Researcher: An arginine sits beside a leucine on a loop of our target, a putative pre-16S rRNA nuclease from Pseudomonadota.

The target sequence is MPEASEPKNPSIVVALDFGLRRIGIASGDTLTRTANPRVTLANGLQGPDWIAIERVISDLRPARLAVGEPYNADGSPSALTEAARRFAEELSRRSALPVDLVDERHSSQDAQERLRGMRASGQRGRRVRREDVDAVAAAVILERWFAESTQR

The starting minibinder, our first reference, is QPIDLTEEDEDILEMIEELEENPDKESKDPVLRYVDFLFELVKESGNKEFRRFYRKYLKKLYKKVKKRDQ

This is the structural model for those sequences.
Amino acid sequence: MPEASEPKNPSIVVALDFGLRRIGIASGDTLTRTANPRVTLANGLQGPDWIAIERVISDLRPARLAVGEPYNADGSPSALTEAARRFAEELSRRSALPVDLVDERHSSQDAQERLRGMRASGQRGRRVRREDVDAVAAAVILERWFAESTQR
Amino acid sequence: QPIDLTEEDEDILEMIEELEENPDKESKDPVLRYVDFLFELVKESGNKEFRRFYRKYLKKLYKKVKKRDQ
Repeated sequence: MPEASEPKNPSIVVALDFGLRRIGIASGDTLTRTANPRVTLANGLQGPDWIAIERVISDLRPARLAVGEPYNADGSPSALTEAARRFAEELSRRSALPVDLVDERHSSQDAQERLRGMRASGQRGRRVRREDVDAVAAAVILERWFAESTQR
Repeated sequence: QPIDLTEEDEDILEMIEELEENPDKESKDPVLRYVDFLFELVKESGNKEFRRFYRKYLKKLYKKVKKRDQ
């Protein structure tokens, strides 16, 4: 008879694509290792909408978080790089969850190519919204996070 | 090669537009910090014409916000 005293539970991971105007959010789990776009939240003049972010986290109940770390095209850090790092620190403080930074220099091109294909398929008023792009970009970040975590 | 803005430049413009549409909703200091952040982003743009134009624009905007009573 098989022993089932310790059931296997997947850990939920949420990835956030921090941007100037918006934060894209995706989720997945360690068992299936698939990444699903979820939502995009708007930033205000005061910065991220922490009430909305905390609601998403409360709903999804992740075990950990991943935040994209954007860079200039030449690979150097930018003002947005620093803003994303500060966002990740504040996110960790507010959520009490571990937050990993994921290097976006490898992710943004994949997200753009995927979304380019999505736009090519939708012509009759079915345009891909900017908000949908951001949520897919967050899914690409999560895919990268999964790839990096399996290297160990 | 048309004179087109990058995605990052377009995001900067949208932030400026949002600020101009709702200048009275926030107290002066957070708005001045937001303008300073925009200035740093503009400085990092690879488009020289965009940098030159919006650096001057943001300086004028900063002075306008600084003159507000609150």

How do they meet?

Modeller: That arginine is Arg21. Acidic residues on the binder's first helix pair with it and with target Arg22 and Arg130, while the second helix lies against target Leu20, Leu45, Ala79 and Ala83. All structures here are computed, and each effect on binding is a judgement from a model's assessment of the interface, not a measurement.

Researcher: What happens with E7D and I12T together? Binder Glu7 forms a salt bridge with target Arg130, and Ile12 grazes target Leu20.

Modeller: The pair is predicted to weaken binding. The binder has no reliable placement, so contacts cannot tell us which substitution is responsible.

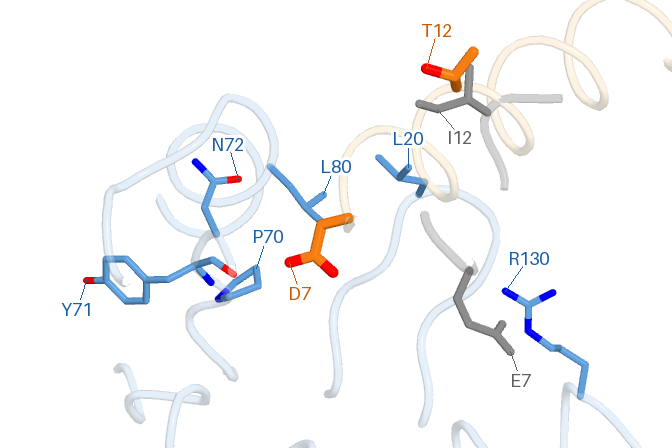
E7D and I12T are overlaid on the earlier pose near target Leu20 and Arg130, with old side chains gray, new ones orange and target residues blue. The close-ups each come from a single predicted structure, whose polar contacts are dashed; a bond that most other predictions lack is treated as absent in the text.

Researcher: And P30R? Binder Pro30, in the second helix, brushes target Gln46.

Modeller: It comes out behind in the prediction, with an uncertain pose. Proline may help define the start of that helix.

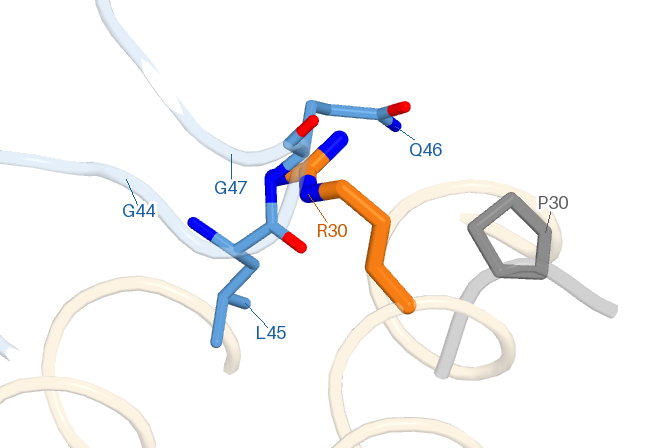
P30R is overlaid on the earlier pose near target Leu45 and Gln46.

Researcher: P2N changes a binder loop residue with no lasting target contact.

Modeller: That is predicted to be neutral. Asn2 makes no lasting contact either, and the reference stays.

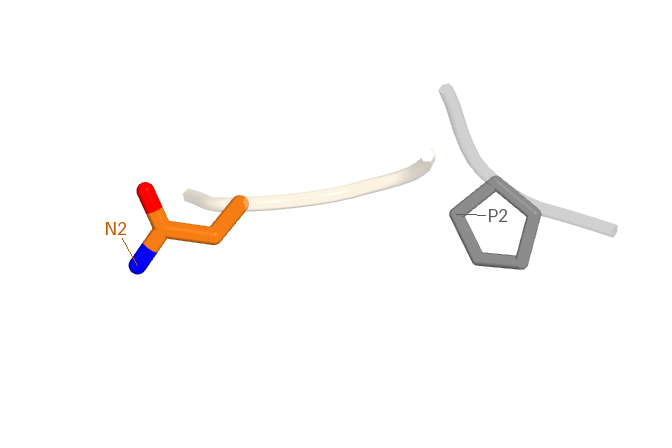
P2N is shown with no target residue close enough to draw.

Researcher: What about V31L? Val31, in the binder's second helix, also lacks a steady partner on the target.

Modeller: It is predicted to be deleterious. No dependable pose emerges, and the contacts offer no explanation.

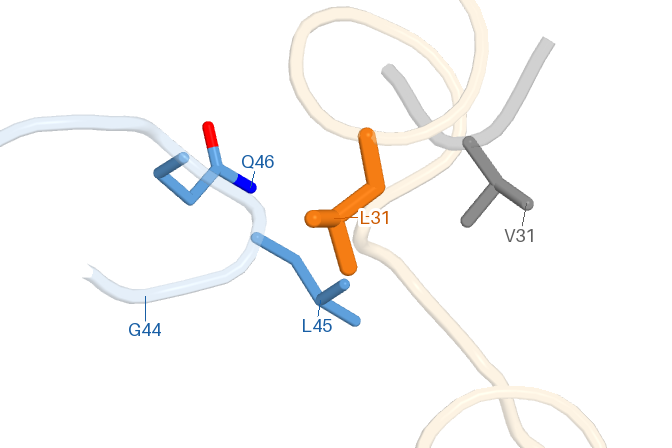
V31L is overlaid on the earlier pose near target Gly44, Leu45 and Gln46.

Researcher: Binder Asp11, on the first helix, rests against target Leu20 and Arg21 and forms salt bridges with Arg22 and Arg130. What does D11N do?

Modeller: It is predicted to weaken binding, and the placement becomes uncertain. Asparagine is similar in size but uncharged, which suggests that these arginines need a negative partner.

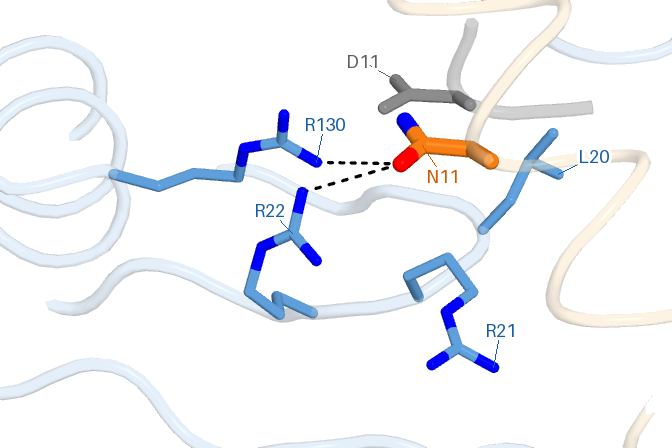
D11N is shown with target Leu20, Arg21, Arg22 and Arg130.

Researcher: Take P23I with E26F, both in a binder loop. Pro23 has no persistent target contact, while Glu26 hydrogen-bonds to target Gln46.

Modeller: This design comes out ahead in the prediction and becomes the reference. Binder Phe26 and Asn22 now lie against target Leu45, while Ile23 still lacks a partner. Covering an exposed leucine with an aromatic ring plausibly helps, though neither substitution is assessed alone.

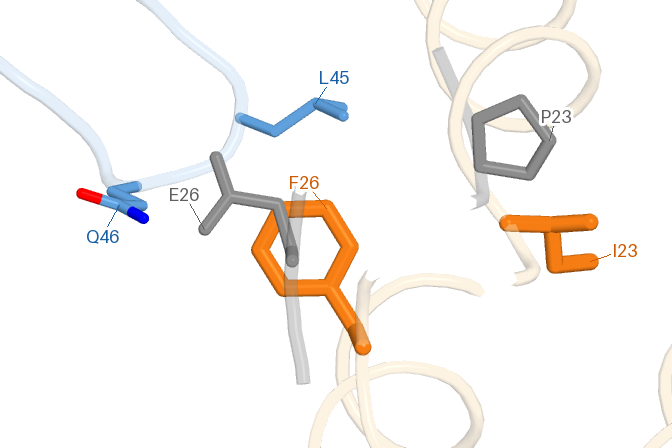
E26F and P23I are shown with target Leu45 and Gln46.

Researcher: How about M15S? Met15, on the binder's first helix, leans on target Leu20 and Arg21.

Modeller: It is predicted to strengthen binding greatly and is carried forward. Ser15 hydrogen-bonds to target Arg21. Binder Leu38 gains contact with target Leu20, binder Leu41 reaches target Leu80, and binder Glu44 hydrogen-bonds to target Ser78. Meanwhile, binder Asp11 loses target Leu20, and binder Glu14 loses a salt bridge to target Arg22. A small polar side chain probably suits the arginine and lets the second helix settle closer.

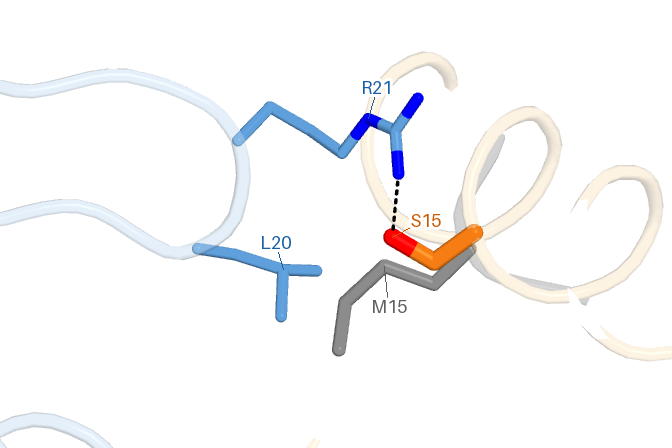
M15S is shown beside target Leu20 and Arg21.

Researcher: And L5F? The backbone of binder Leu5, in a loop, hydrogen-bonds to target Gln123.

Modeller: Predicted binding is about the same, so Leu5 stays. Phe5 holds no steady contact, suggesting that the hydrogen bond contributes little.

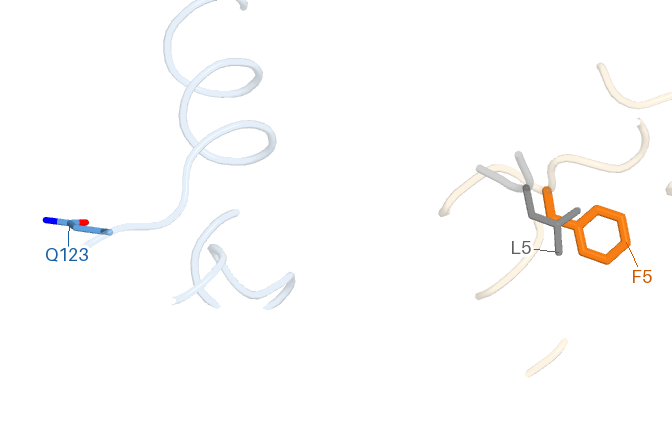
L5F is shown with target Gln123.

Researcher: What of D11L? In this reference, binder Asp11 touches target Arg21 and still pairs with Arg22 and Arg130.

Modeller: The prediction puts it far behind, without a trustworthy pose. As with asparagine, the lost charge is the likely cause, and a leucine side chain cannot offer hydrogen bonds either.

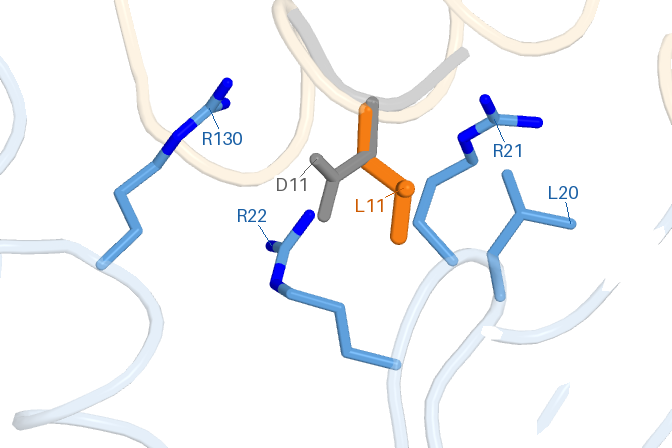
D11L is overlaid on the earlier pose near target Arg21, Arg22 and Arg130.

Researcher: Consider F37Y with G46K. Binder Phe37, on the second helix, sits against target Leu20, Ala79 and Ala83; binder Gly46 is a loop residue without regular target contact.

Modeller: Together they are predicted to be strongly deleterious, and the binder cannot be placed reliably. A hydroxyl may fit poorly in that nonpolar patch, or the loop may need glycine's flexibility. The effects cannot be separated.

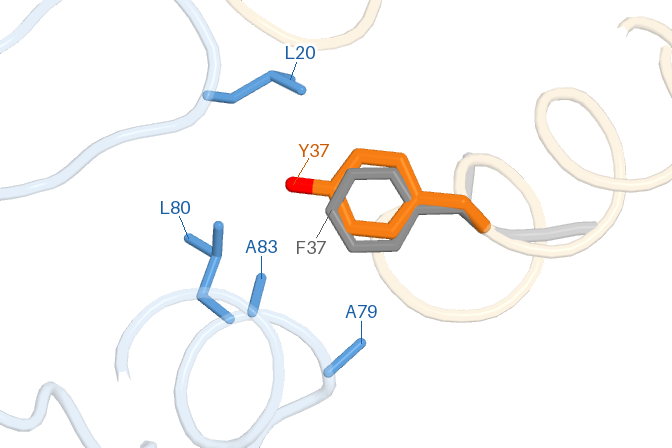
F37Y is overlaid on the earlier pose near target Leu20, Ala79, Leu80 and Ala83.

Researcher: Binder Glu18, on the first helix, forms a salt bridge with target Arg21 and touches Leu45. How does E18V fare?

Modeller: It is predicted to weaken binding sharply. The binder adopts a different pose, with Val18 against target Leu31. Losing the salt bridge probably removes an anchor for the earlier arrangement.

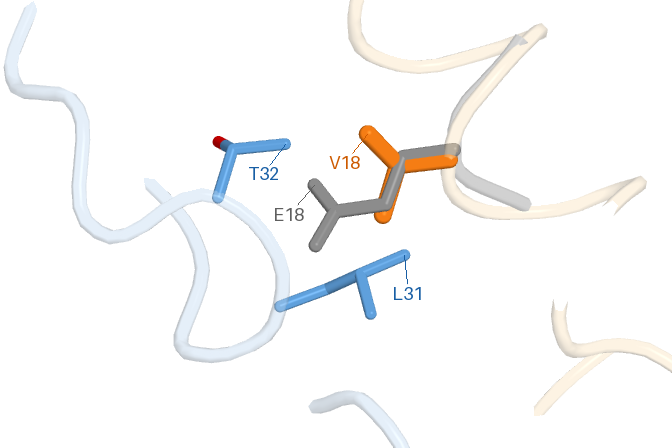
E18V is shown in the variant's pose with target Leu31 and Thr32.

Researcher: What if D11S replaces the binder aspartate that pairs with target Arg22 and Arg130?

Modeller: That comes out far behind in the prediction. The pose changes, and Ser11 hydrogen-bonds to target Asn36. Asparagine, leucine and serine all lack the charge and all lose ground, so polarity alone seems insufficient.

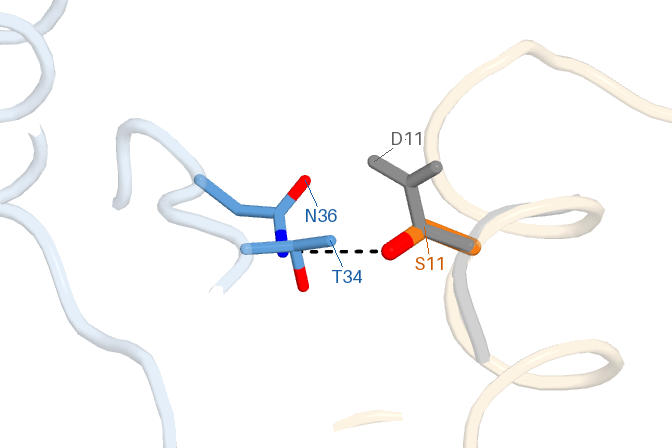
D11S is shown in the variant's pose with target Thr34 and Asn36.

Researcher: L5M changes the binder leucine whose backbone bonds to target Gln123.

Modeller: The predicted effect is neutral, leaving the reference unchanged. Like phenylalanine, methionine finds no lasting contact, so this position appears tolerant.

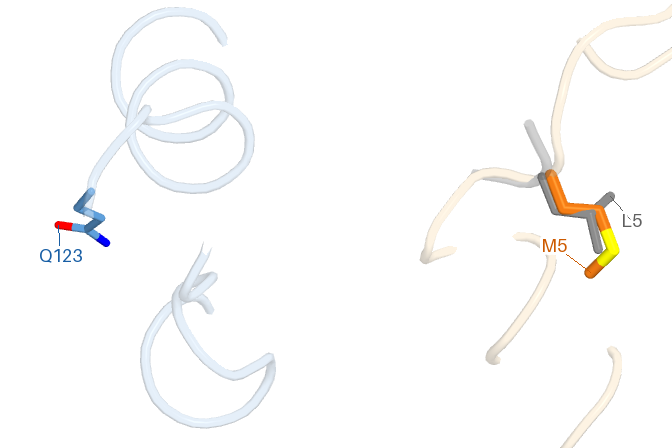
L5M is shown with target Gln123.

Researcher: And E18K with E44D? Binder Glu18 meets target Arg21 and Leu45. Binder Glu44, on the second helix, touches target Asn72 and hydrogen-bonds to Ser78 and the Ala79 backbone.

Modeller: The combination is predicted to weaken binding greatly. In an altered pose, Lys18 lies against target Leu31 and Thr32, and Asp44 pairs with target Arg38. Repulsion between lysine and target Arg21 is plausible, and E18V also points to a need for the acid, but shortening Glu44 may contribute.

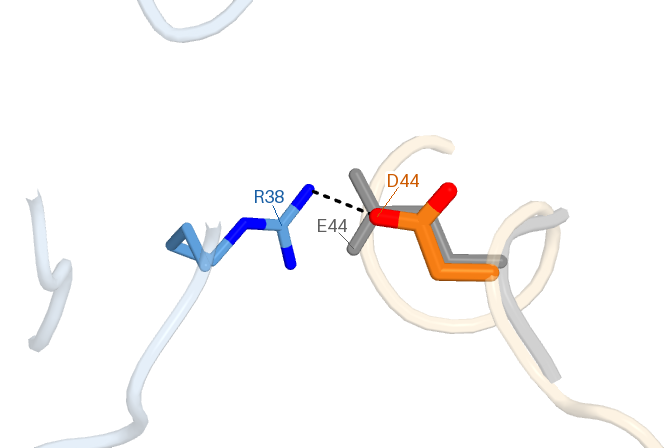
E44D is shown in the variant's pose with target Arg38.

Researcher: How about E7L with F26N? Binder Glu7 now pairs with target Arg22 and Arg119, touches Arg130 and lies near the like-charged Asp134. Binder Phe26 covers target Leu45 and Gln46.

Modeller: This design is predicted to be highly deleterious, with no convincing pose. It gives up both an acid and an aromatic surface, and either loss could matter.

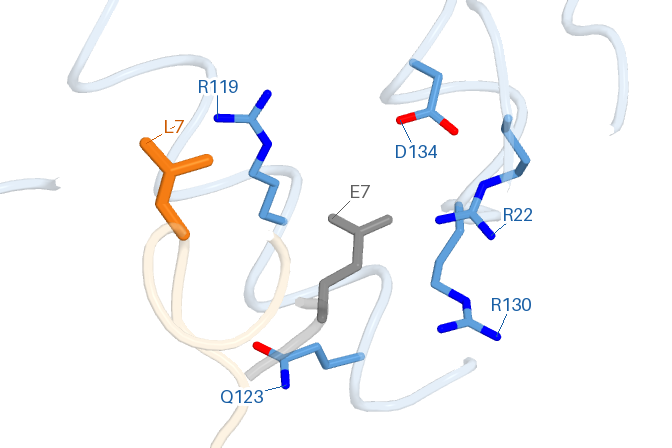
E7L is overlaid on the earlier pose near target Arg22, Arg119, Arg130 and Asp134.

Researcher: L19V alters a residue on the binder's first helix that only skims target Leu45.

Modeller: It is predicted to be beneficial and joins the reference. Val19 still only skims that leucine, but binder Tyr34 gains contact with target Leu20 and Gly44. The benefit may be indirect, with the smaller side chain letting its surroundings adjust.

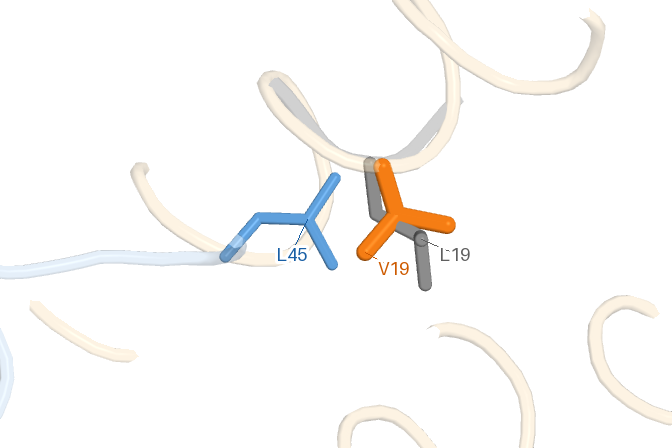
L19V is shown beside target Leu45.

Researcher: What about E7D with E49A? Binder Glu7 pairs with target Arg22 and Arg119, near Asp134; Glu49, on the binder's third helix, has no stable target contact.

Modeller: They come out level in the prediction and are not kept. Asp7 pairs with target Arg130 instead, and Ala49 has no steady partner. An acid here can apparently switch arginines. That casts suspicion on I12T in the earlier pair, although the surrounding sequence differs.

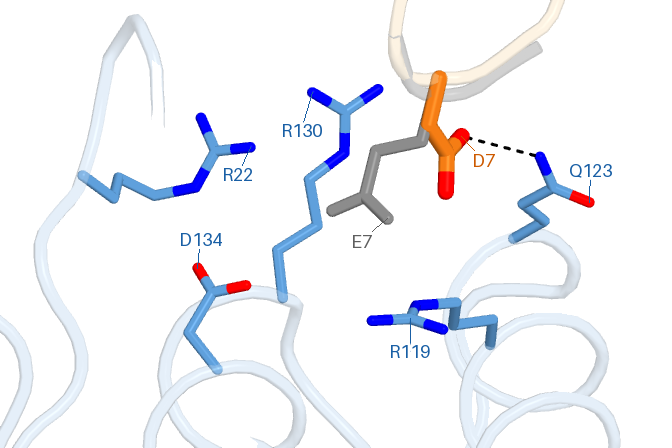
E7D is shown with target Arg22, Arg119, Arg130 and Asp134.

Researcher: Which design is best overall?

Modeller: The one carrying M15S, L19V, P23I and E26F. It comes out far ahead of the start in the prediction, with a confidently modelled interface.

Its sequence is QPIDLTEEDEDILESIEEVEENIDKFSKDPVLRYVDFLFELVKESGNKEFRRFYRKYLKKLYKKVKKRDQ

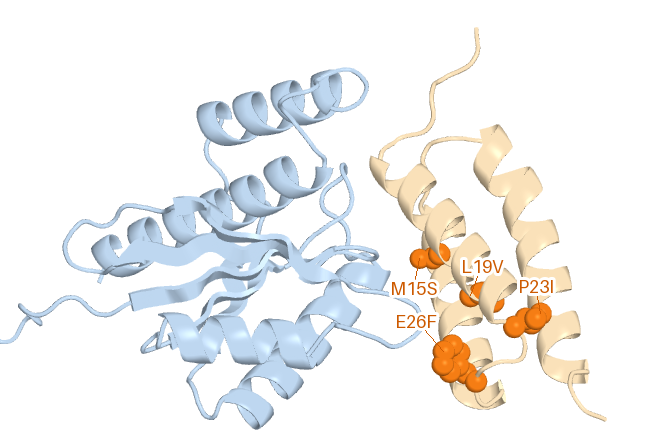
The final complex shows the target in pale blue and the binder in pale orange, with side chains that differ from the start as orange spheres.

Researcher: So what does this target want from a binder?

Modeller: The predictions favor an acidic first helix facing the target's arginines. Binder Asp11, against Arg22 and Arg130, and binder Glu18, against Arg21, have the clearest support; binder Glu7, Glu10 and Glu14 add further salt bridges. They also favor a small hydrogen-bonding serine at binder position 15 and valine over leucine at 19.

Beside those charges, the favored design covers the target's nonpolar surface. Binder Phe26 and Tyr34 lie over target Leu45, while binder Phe37, Leu38 and Leu41 surround target Leu20. Binder Glu44 hydrogen-bonds at the edge, to target Ser78 and Ala79.

The predictions argue against removing the charge at binder positions 11 or 18, and against P30R and V31L, even though those sites scarcely meet the target. Adding a hydroxyl at 37, or losing the acid at 7 or the ring at 26, also looks risky, though that evidence comes only from paired substitutions.